Designing a minibinder against bacterial NIF3

A lysine stands out from a helix on the surface of the bacterial NGG1p interacting factor NIF3, offering a binder both a long hydrocarbon stem and a positively charged tip. Here a 75-residue helical minibinder facing that site is altered round by round, with each variant built from the running best and compared with it. All structures and effects on binding are computed estimates, and none has been tested experimentally.

Target sequence: MFKIIVFVPEDAISRVKDALFQAGAGNIGDYSHCCWQVLGKGQFLPGEHSQPAIGSRGNICEVSEYRLETVCDGSCIKSALTAMLDAHPYETPAYEVLEIKSLEHF

Starting binder: GLSPRERRRRFLEGQAAYAFERFLIAYRDLRAVKRYRRQYGADDESDYLLAEARQQVEYYDNAYDRAMAALRALQ

Predicted complex (target, then binder):
């Protein structure tokens, strides 16, 4: 089982969640569309050679964004990540994938 | 020490992880070529790059699936 963590602008959160769930993420037993999200502030400094969609080169940018978390089985992980990437407004979104183990595994 | 079955499981897990990483890299490259073509139009060079990126995505997609099938067969 995998955990997907992705950072999503406020105005794209519903679109990205829908893409993940349609691809099979967010299923825990008989429950579907399972996720957790928290609104926070992301920060980055666009480099001299970047082409930023927001902010400007050489200046720290802060943006409101969600940290979105959901789970995904290994059978769906490729489809879920590609659907998320295609729905995400950024060309290189910040995300991580973690393999998670249940208590029974230990 | 690890049993032969556990050694094979770890080997296959490594193969799956490698294929998954390469799949995501190939998919990123495919998205970049598609973006270039939307912005500047298609040309012979980008036709070649598109085909190459699609092949890499397919190759590592299949490699991941084969490793996962082998892992299921160990159970």
């Amino acid at each position: 089982m995998f955990k997907i963590i992705v950072f999503v602008p406020e105005d794209a959160i519903s679109r990205v969640k829908d893409a993940l769930f349609q691809a099979g993420a967010g299923n825990i037993g008989d429950y579907s569309h399972c996720c957790w999200q928290v609104l926070g502030k992301g920060q980055f400094l666009p480099g001299e050679h970047s082409q930023p969609a927001i902010g400007s080169r050489g200046n720290i940018c802060e943006v409101s964004e969600y940290r979105l978390e959901t789970v995904c089985d290994g059978s769906c992980i490729k489809s879920a990540l590609t659907a998320m990437l295609d729905a995400h407004p950024y060309e290189t979104p910040a995300y991580e994938v973690l393999e998670i183990k249940s208590l029974e595994h230990f | 020490g690890l049993s032969p079955r556990e050694r094979r499981r770890r080997f296959l897990e490594g193969q799956a992880a490698y294929a998954f990483e390469r799949f995501l890299i190939a998919y990123r490259d495919l998205r970049a070529v598609k973006r270039y073509r939307r912005q500047y139009g298609a040309d012979d060079e980008s036709d070649y790059l598109l085909a190459e990126a699609r092949q890499q995505v397919e190759y590592y997609d299949n490699a991941y699936d084969r490793a996962m099938a082998a892992l299921r067969a160990l159970q």

The lysine is the target's Lys78. In the starting model, binder residues Phe20, Phe23 and Tyr64 lie against it, while Asp61 and Asp65 pair with its charge. The binder's first helix continues along the target helix, bringing Tyr27 and Arg31 to the target's Leu85 and Asp86. All substitutions below are in the binder.

The first round makes F23Y, which is expected to hurt binding. Phe23, in the first helix, rests against the target's Lys78 and Thr82, whereas the tyrosine variant cannot be placed reliably on the target. The added hydroxyl may be unwelcome where a nonpolar ring sits, since a buried polar group needs a hydrogen-bond partner to make up for lost water.

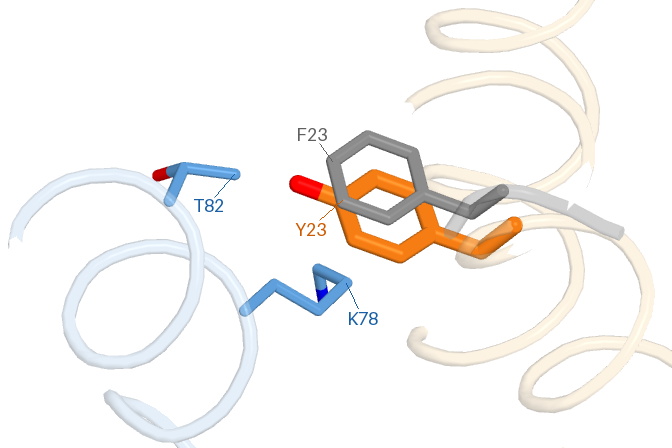
F23Y near Lys78 and Thr82, with the old side chain in gray, the new one in orange and target residues in blue. Throughout, dashed lines are the polar contacts of just the one model drawn; a bond that most other predictions lack is treated as absent in the text.

Round two tries Y27F, and the variant ranks worse. Tyr27, a turn further along, covers the target's Thr82, Leu85 and Asp86 and hydrogen bonds to Asp86. With phenylalanine, the model finds no convincing binding arrangement. The ring remains and only the hydroxyl is gone, which suggests that the bond to Asp86 matters.

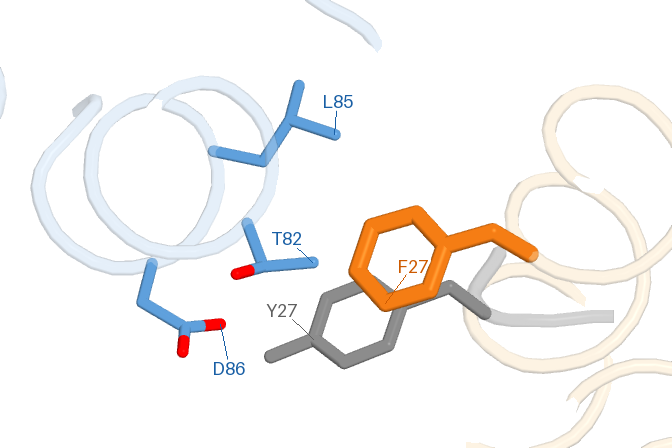
Y27F with the target's Thr82, Leu85 and Asp86.

Round three combines F23Y, R38I and Y64L, giving what is expected to be a weaker binder. Phe23 and the second helix's Tyr64 both normally touch the target's Lys78, while Arg38 has no lasting contact. The variant's position on the target is uncertain. F23Y is unfavorable by itself, so little can be learned about the other two substitutions.

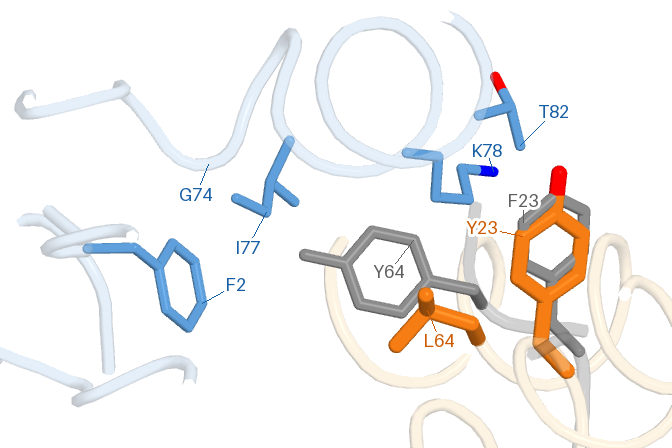
F23Y and Y64L with the target's Phe2, Gly74, Ile77, Lys78 and Thr82.

With Y27V, R35A and Y64F in round four, the design is less likely to bind, by the model. Valine can supply neither Tyr27's broad ring nor its bond to the target's Asp86. Alanine cannot form Arg35's salt bridge with the target's Glu91, and phenylalanine removes the hydroxyl from the ring beside Lys78. No dependable complex emerges, and the three effects cannot be separated.

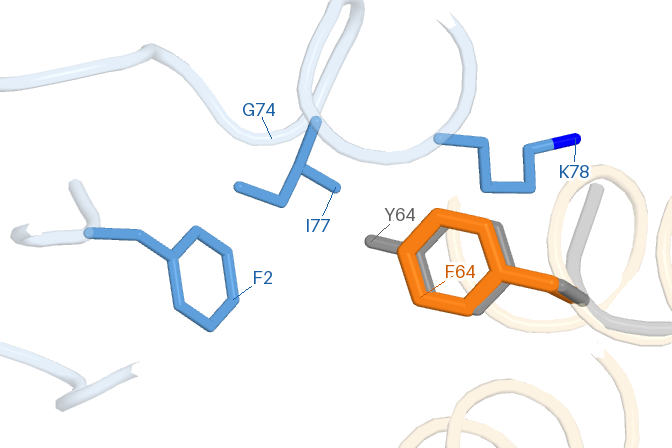
Y64F near the target's Phe2, Gly74, Ile77 and Lys78, with the variant laid onto the earlier design's pose.

D61Y, in round five, ranks worse. Asp61 in the second helix holds the target's Lys78 through a salt bridge and a backbone hydrogen bond. Tyrosine removes the charge and adds a bulky ring, and the model no longer settles on a placement. Crowding of the lysine's tip is one possible reason, though this substitution cannot distinguish size from charge.

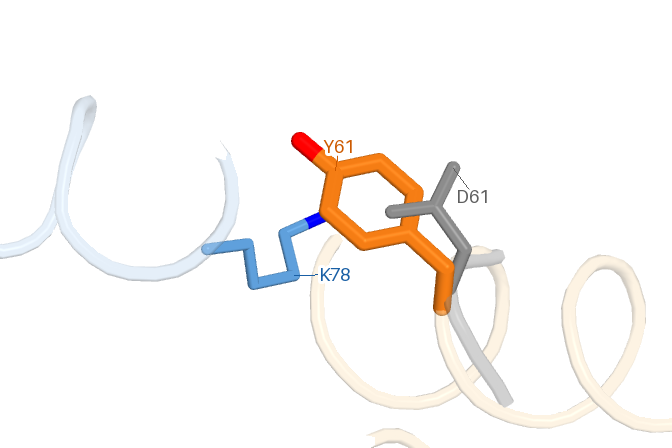
D61Y beside the target's Lys78, with the variant superimposed on the earlier design's pose.

Round six brings F23D, Y64Q and D65N, which together are expected to hurt. The rings against the target's Lys78 at positions 23 and 64 become smaller polar groups, and Asp65 loses the charge behind its salt bridge. The resulting complex is too uncertain to read. Plausibly the lysine needs nonpolar cover along its stem, which a new acid at position 23 cannot provide.

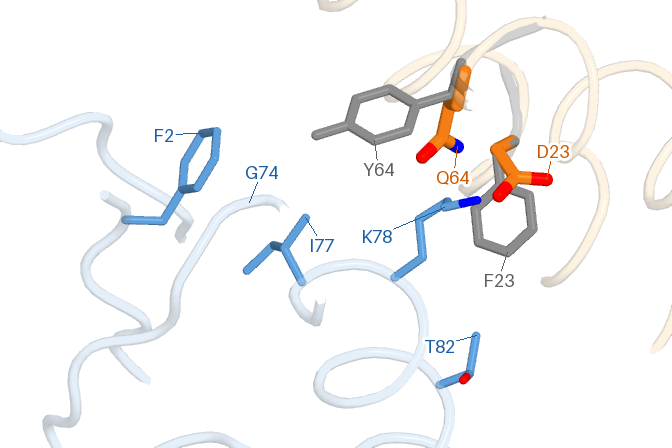
Y64Q and F23D near the target's Phe2, Gly74, Ile77, Lys78 and Thr82, with the variant laid onto the earlier design's pose.

In round seven, R31K makes the design less likely to bind, by the model. Arg31 in the first helix leans on the target's Leu85, forms a salt bridge with Asp86, and hydrogen bonds to the backbone of Leu85 and Glu91. Lysine keeps the charge but yields no trustworthy pose. Arginine's flat guanidinium group can reach several acceptors at once, a job that lysine's single amino group probably cannot do here.

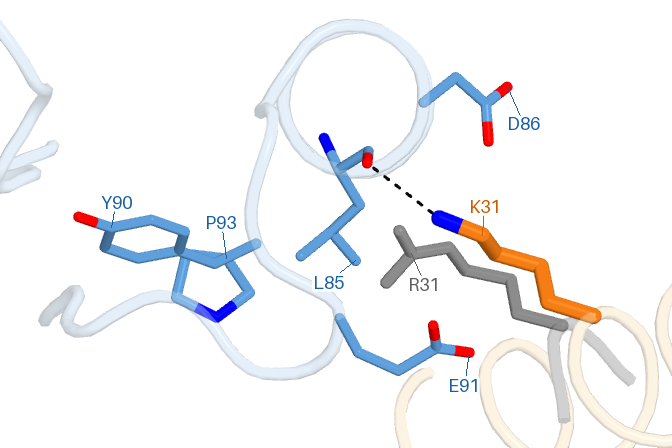
R31K among the target's Leu85, Asp86, Tyr90, Glu91 and Pro93.

Round eight makes M68F, which is expected to help. Met68, in the second helix, has no consistent contact with the target. Phe68 lies against Gly74 and Ser75 in the loop just before the target helix, and the binder's Tyr64 now also touches Ile77. Glycine leaves its backbone exposed, so a flat ring may settle there more readily than a flexible methionine. M68F is carried forward in the running best.

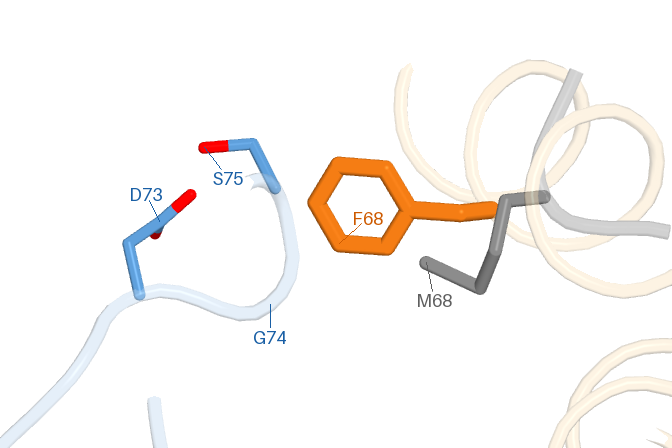
M68F beside the target's Asp73, Gly74 and Ser75.

After F20S in round nine, the design is expected to be a much weaker binder. Phe20 in the first helix covers the target's Ile77, Leu81 and the stem of Lys78. With serine, the model cannot dock the binder with any certainty. Such a small polar side chain probably leaves this hydrophobic patch uncovered.

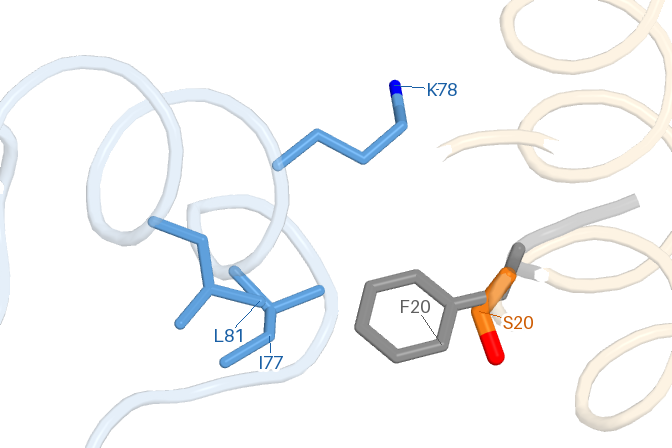
F20S with the target's Ile77, Lys78 and Leu81.

Round ten tests Y64F alone, and it ranks far worse. In the running best, Tyr64 touches the target's Gly74, Ile77 and Lys78 and hydrogen bonds to the Gly74 backbone. Phe64 stays against Ile77 and Lys78 but loses Gly74 altogether. Elsewhere, the binder's Phe68 leaves Ser75, its Asp61 leans on Lys78, and its Glu13 comes near the target's similarly charged Glu99. The hydroxyl appears to fasten this end of the binder to the loop.

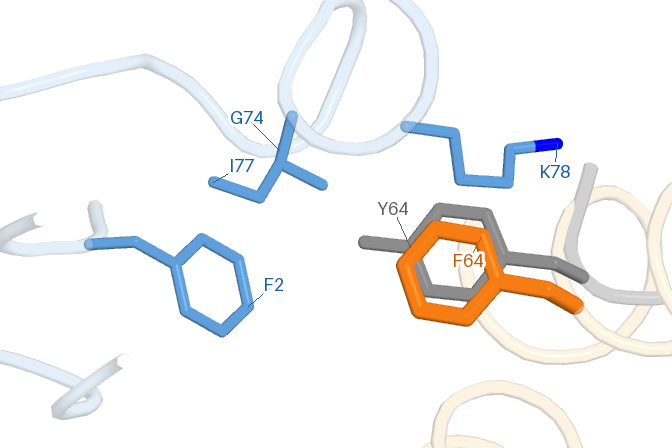
Y64F with the target's Phe2, Gly74, Ile77 and Lys78.

Round eleven joins A32K, R35A and D61S, and the result is more likely to bind, by the model. Ala32 has no regular target contact, and Lys32 only grazes the target's Glu91. Ala35 gives up Arg35's salt bridge and likewise just brushes Glu91. Ser61 keeps the backbone hydrogen bond to Lys78 and trades the salt bridge for another hydrogen bond. Neither salt bridge is therefore essential in this combination, and a small polar residue seems sufficient at position 61. No single substitution can be credited, and all three pass into the running best.

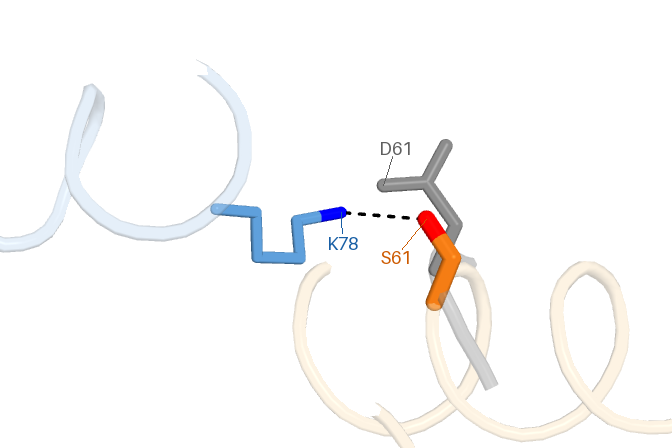
D61S next to the target's Lys78.

A16L, in round twelve, is expected to give a stronger binder. Neither alanine nor leucine at this first-helix position keeps contact with the target. Elsewhere, the binder's Arg38 gains a salt bridge with the target's Glu91, while Phe20 loses touch with Lys78 and Tyr64 with Ile77. The larger side chain may shift how the binder sits, but the contacts do not clearly explain the gain. The running best keeps Leu16.

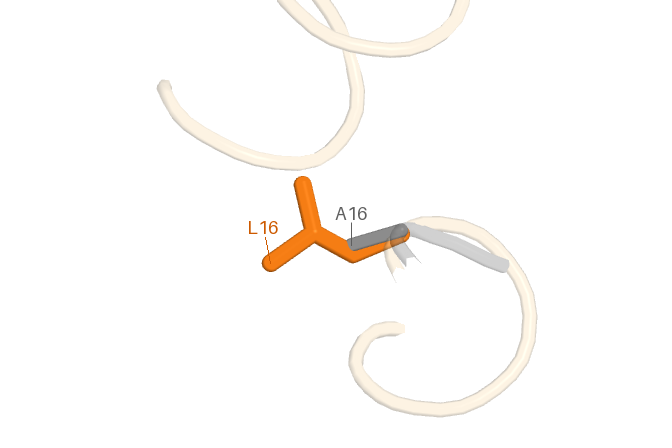
A16L, with no target residue close enough to be drawn.

Round thirteen returns to Y64F in this updated background, where it ranks worse. Tyr64 here rests on the target's Lys78 and hydrogen bonds to the Gly74 backbone. Phe64 touches both Ile77 and Lys78 but cannot make that bond. The penalty is less severe than in round ten, yet the shared direction supports a role for the hydroxyl that nonpolar contact does not replace.

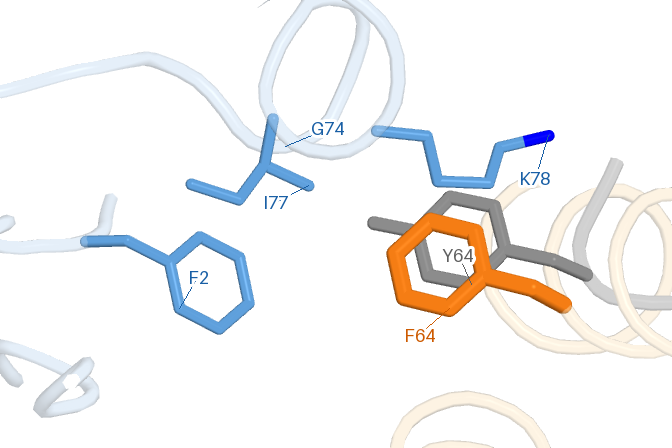
Y64F in the updated binder, near the target's Phe2, Gly74, Ile77 and Lys78.

R9S, R31P and D65E make up round fourteen and are expected to hurt considerably. Arg9 has no persistent target contact, and glutamate at 65 keeps the charge that pairs with the target's Lys78, on a longer arm. Proline at 31 cannot make arginine's bonds to Leu85, Asp86 and Glu91, and it tends to disrupt helices. No reliable pose is found. R31P is the likeliest cause, given the result with R31K, but it is not tested alone.

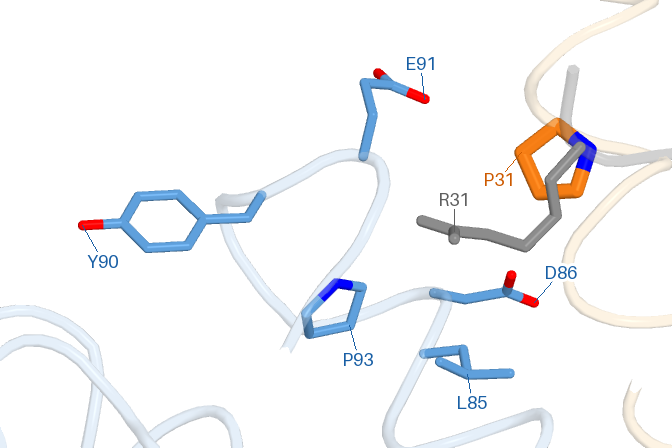
R31P near the target's Leu85, Asp86, Tyr90, Glu91 and Pro93, with the variant overlaid on the earlier design's pose.

Round fifteen makes F20L, which ranks better. By now Phe20 touches the target's Ile77, Leu81 and Val97, whereas Leu20 nestles against Phe2 and Ile77. The binder's Tyr64 regains Ile77, although Arg38 loses its salt bridge with Glu91 and Glu13 approaches the target's acidic Glu99. Read alongside F20S, this suggests that position 20 needs hydrophobic bulk but not a ring, and that leucine's branched shape may fit more comfortably. Leu20 joins the running best.

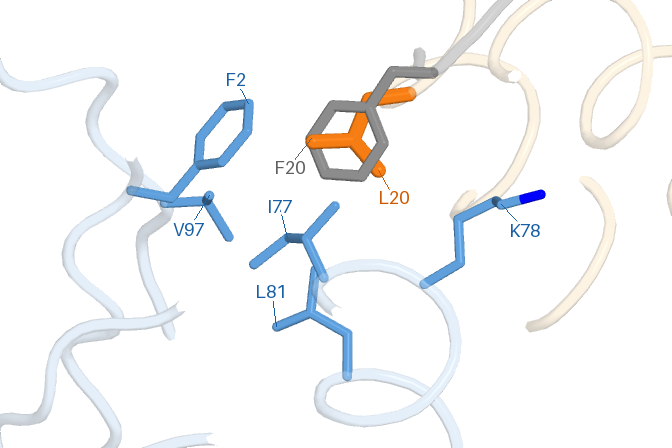
F20L with the target's Phe2, Ile77, Lys78, Leu81 and Val97.

With L20M, Y27Q and S61D in round sixteen, the design is far less likely to bind, by the model. Methionine replaces the leucine against the target's Phe2 and Ile77, glutamine removes the ring over Thr82, Leu85 and Asp86, and aspartate returns beside Lys78. The binder's placement becomes uncertain. Earlier designs accommodate Asp61 and methionine is still hydrophobic, so losing Tyr27 is a reasonable suspect, though the round does not isolate it.

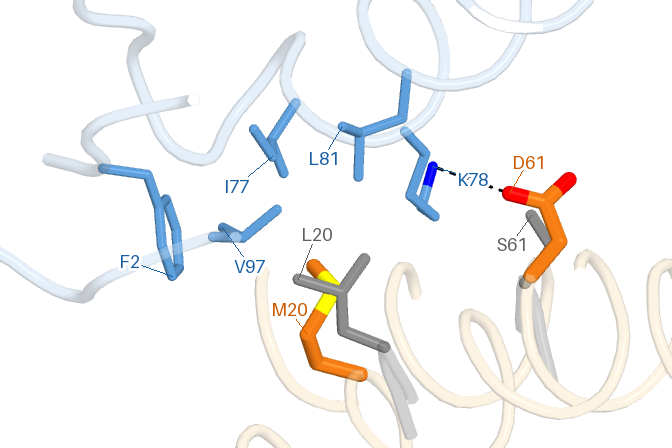
L20M and S61D near the target's Phe2, Ile77, Lys78, Leu81 and Val97.

The best design overall comes from round fifteen and carries A16L, F20L, A32K, R35A, D61S and M68F. It ranks far better than the starting binder, and its interface is predicted with confidence.

Final binder: GLSPRERRRRFLEGQLAYALERFLIAYRDLRKVKAYRRQYGADDESDYLLAEARQQVEYYSNAYDRAFAALRALQ

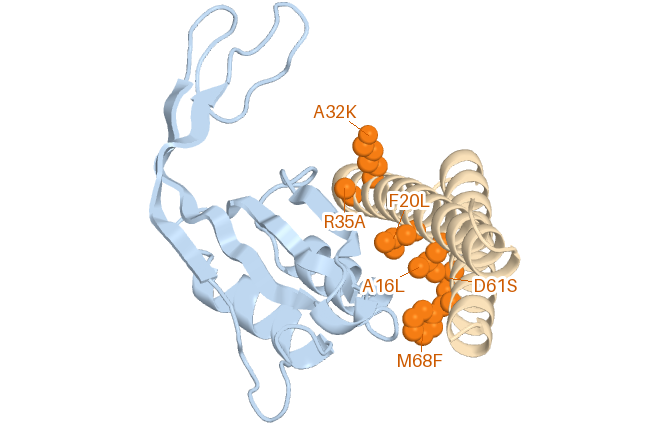
The final complex, with the target in pale blue, the binder in pale orange and side chains that differ from the start as orange spheres.

The predictions favor a binder that surrounds the target's Lys78, with Phe23 and Tyr64 along its stem and Ser61 and Asp65 at its charged tip. They favor tyrosine at 64 for its bond to the Gly74 backbone, and phenylalanine at 68 over Gly74 and Ser75. The target's hydrophobic patch suits leucine at 20, against Phe2 and Ile77. The binder's Leu24 covers Leu81 and Tyr95 beside it, though that position is never varied. Further along, the model prefers Tyr27 and Arg31, which combine contact with Leu85 and polar bonds to Asp86. Leucine at 16 is also favored, for no clear reason at the interface.

The predictions argue against a small polar residue at 20, an added hydroxyl at 23, a bulky ring at 61, and removal of the hydroxyl at 27 or 64. Even a substitution that preserves charge, such as lysine for Arg31, is expected to weaken binding.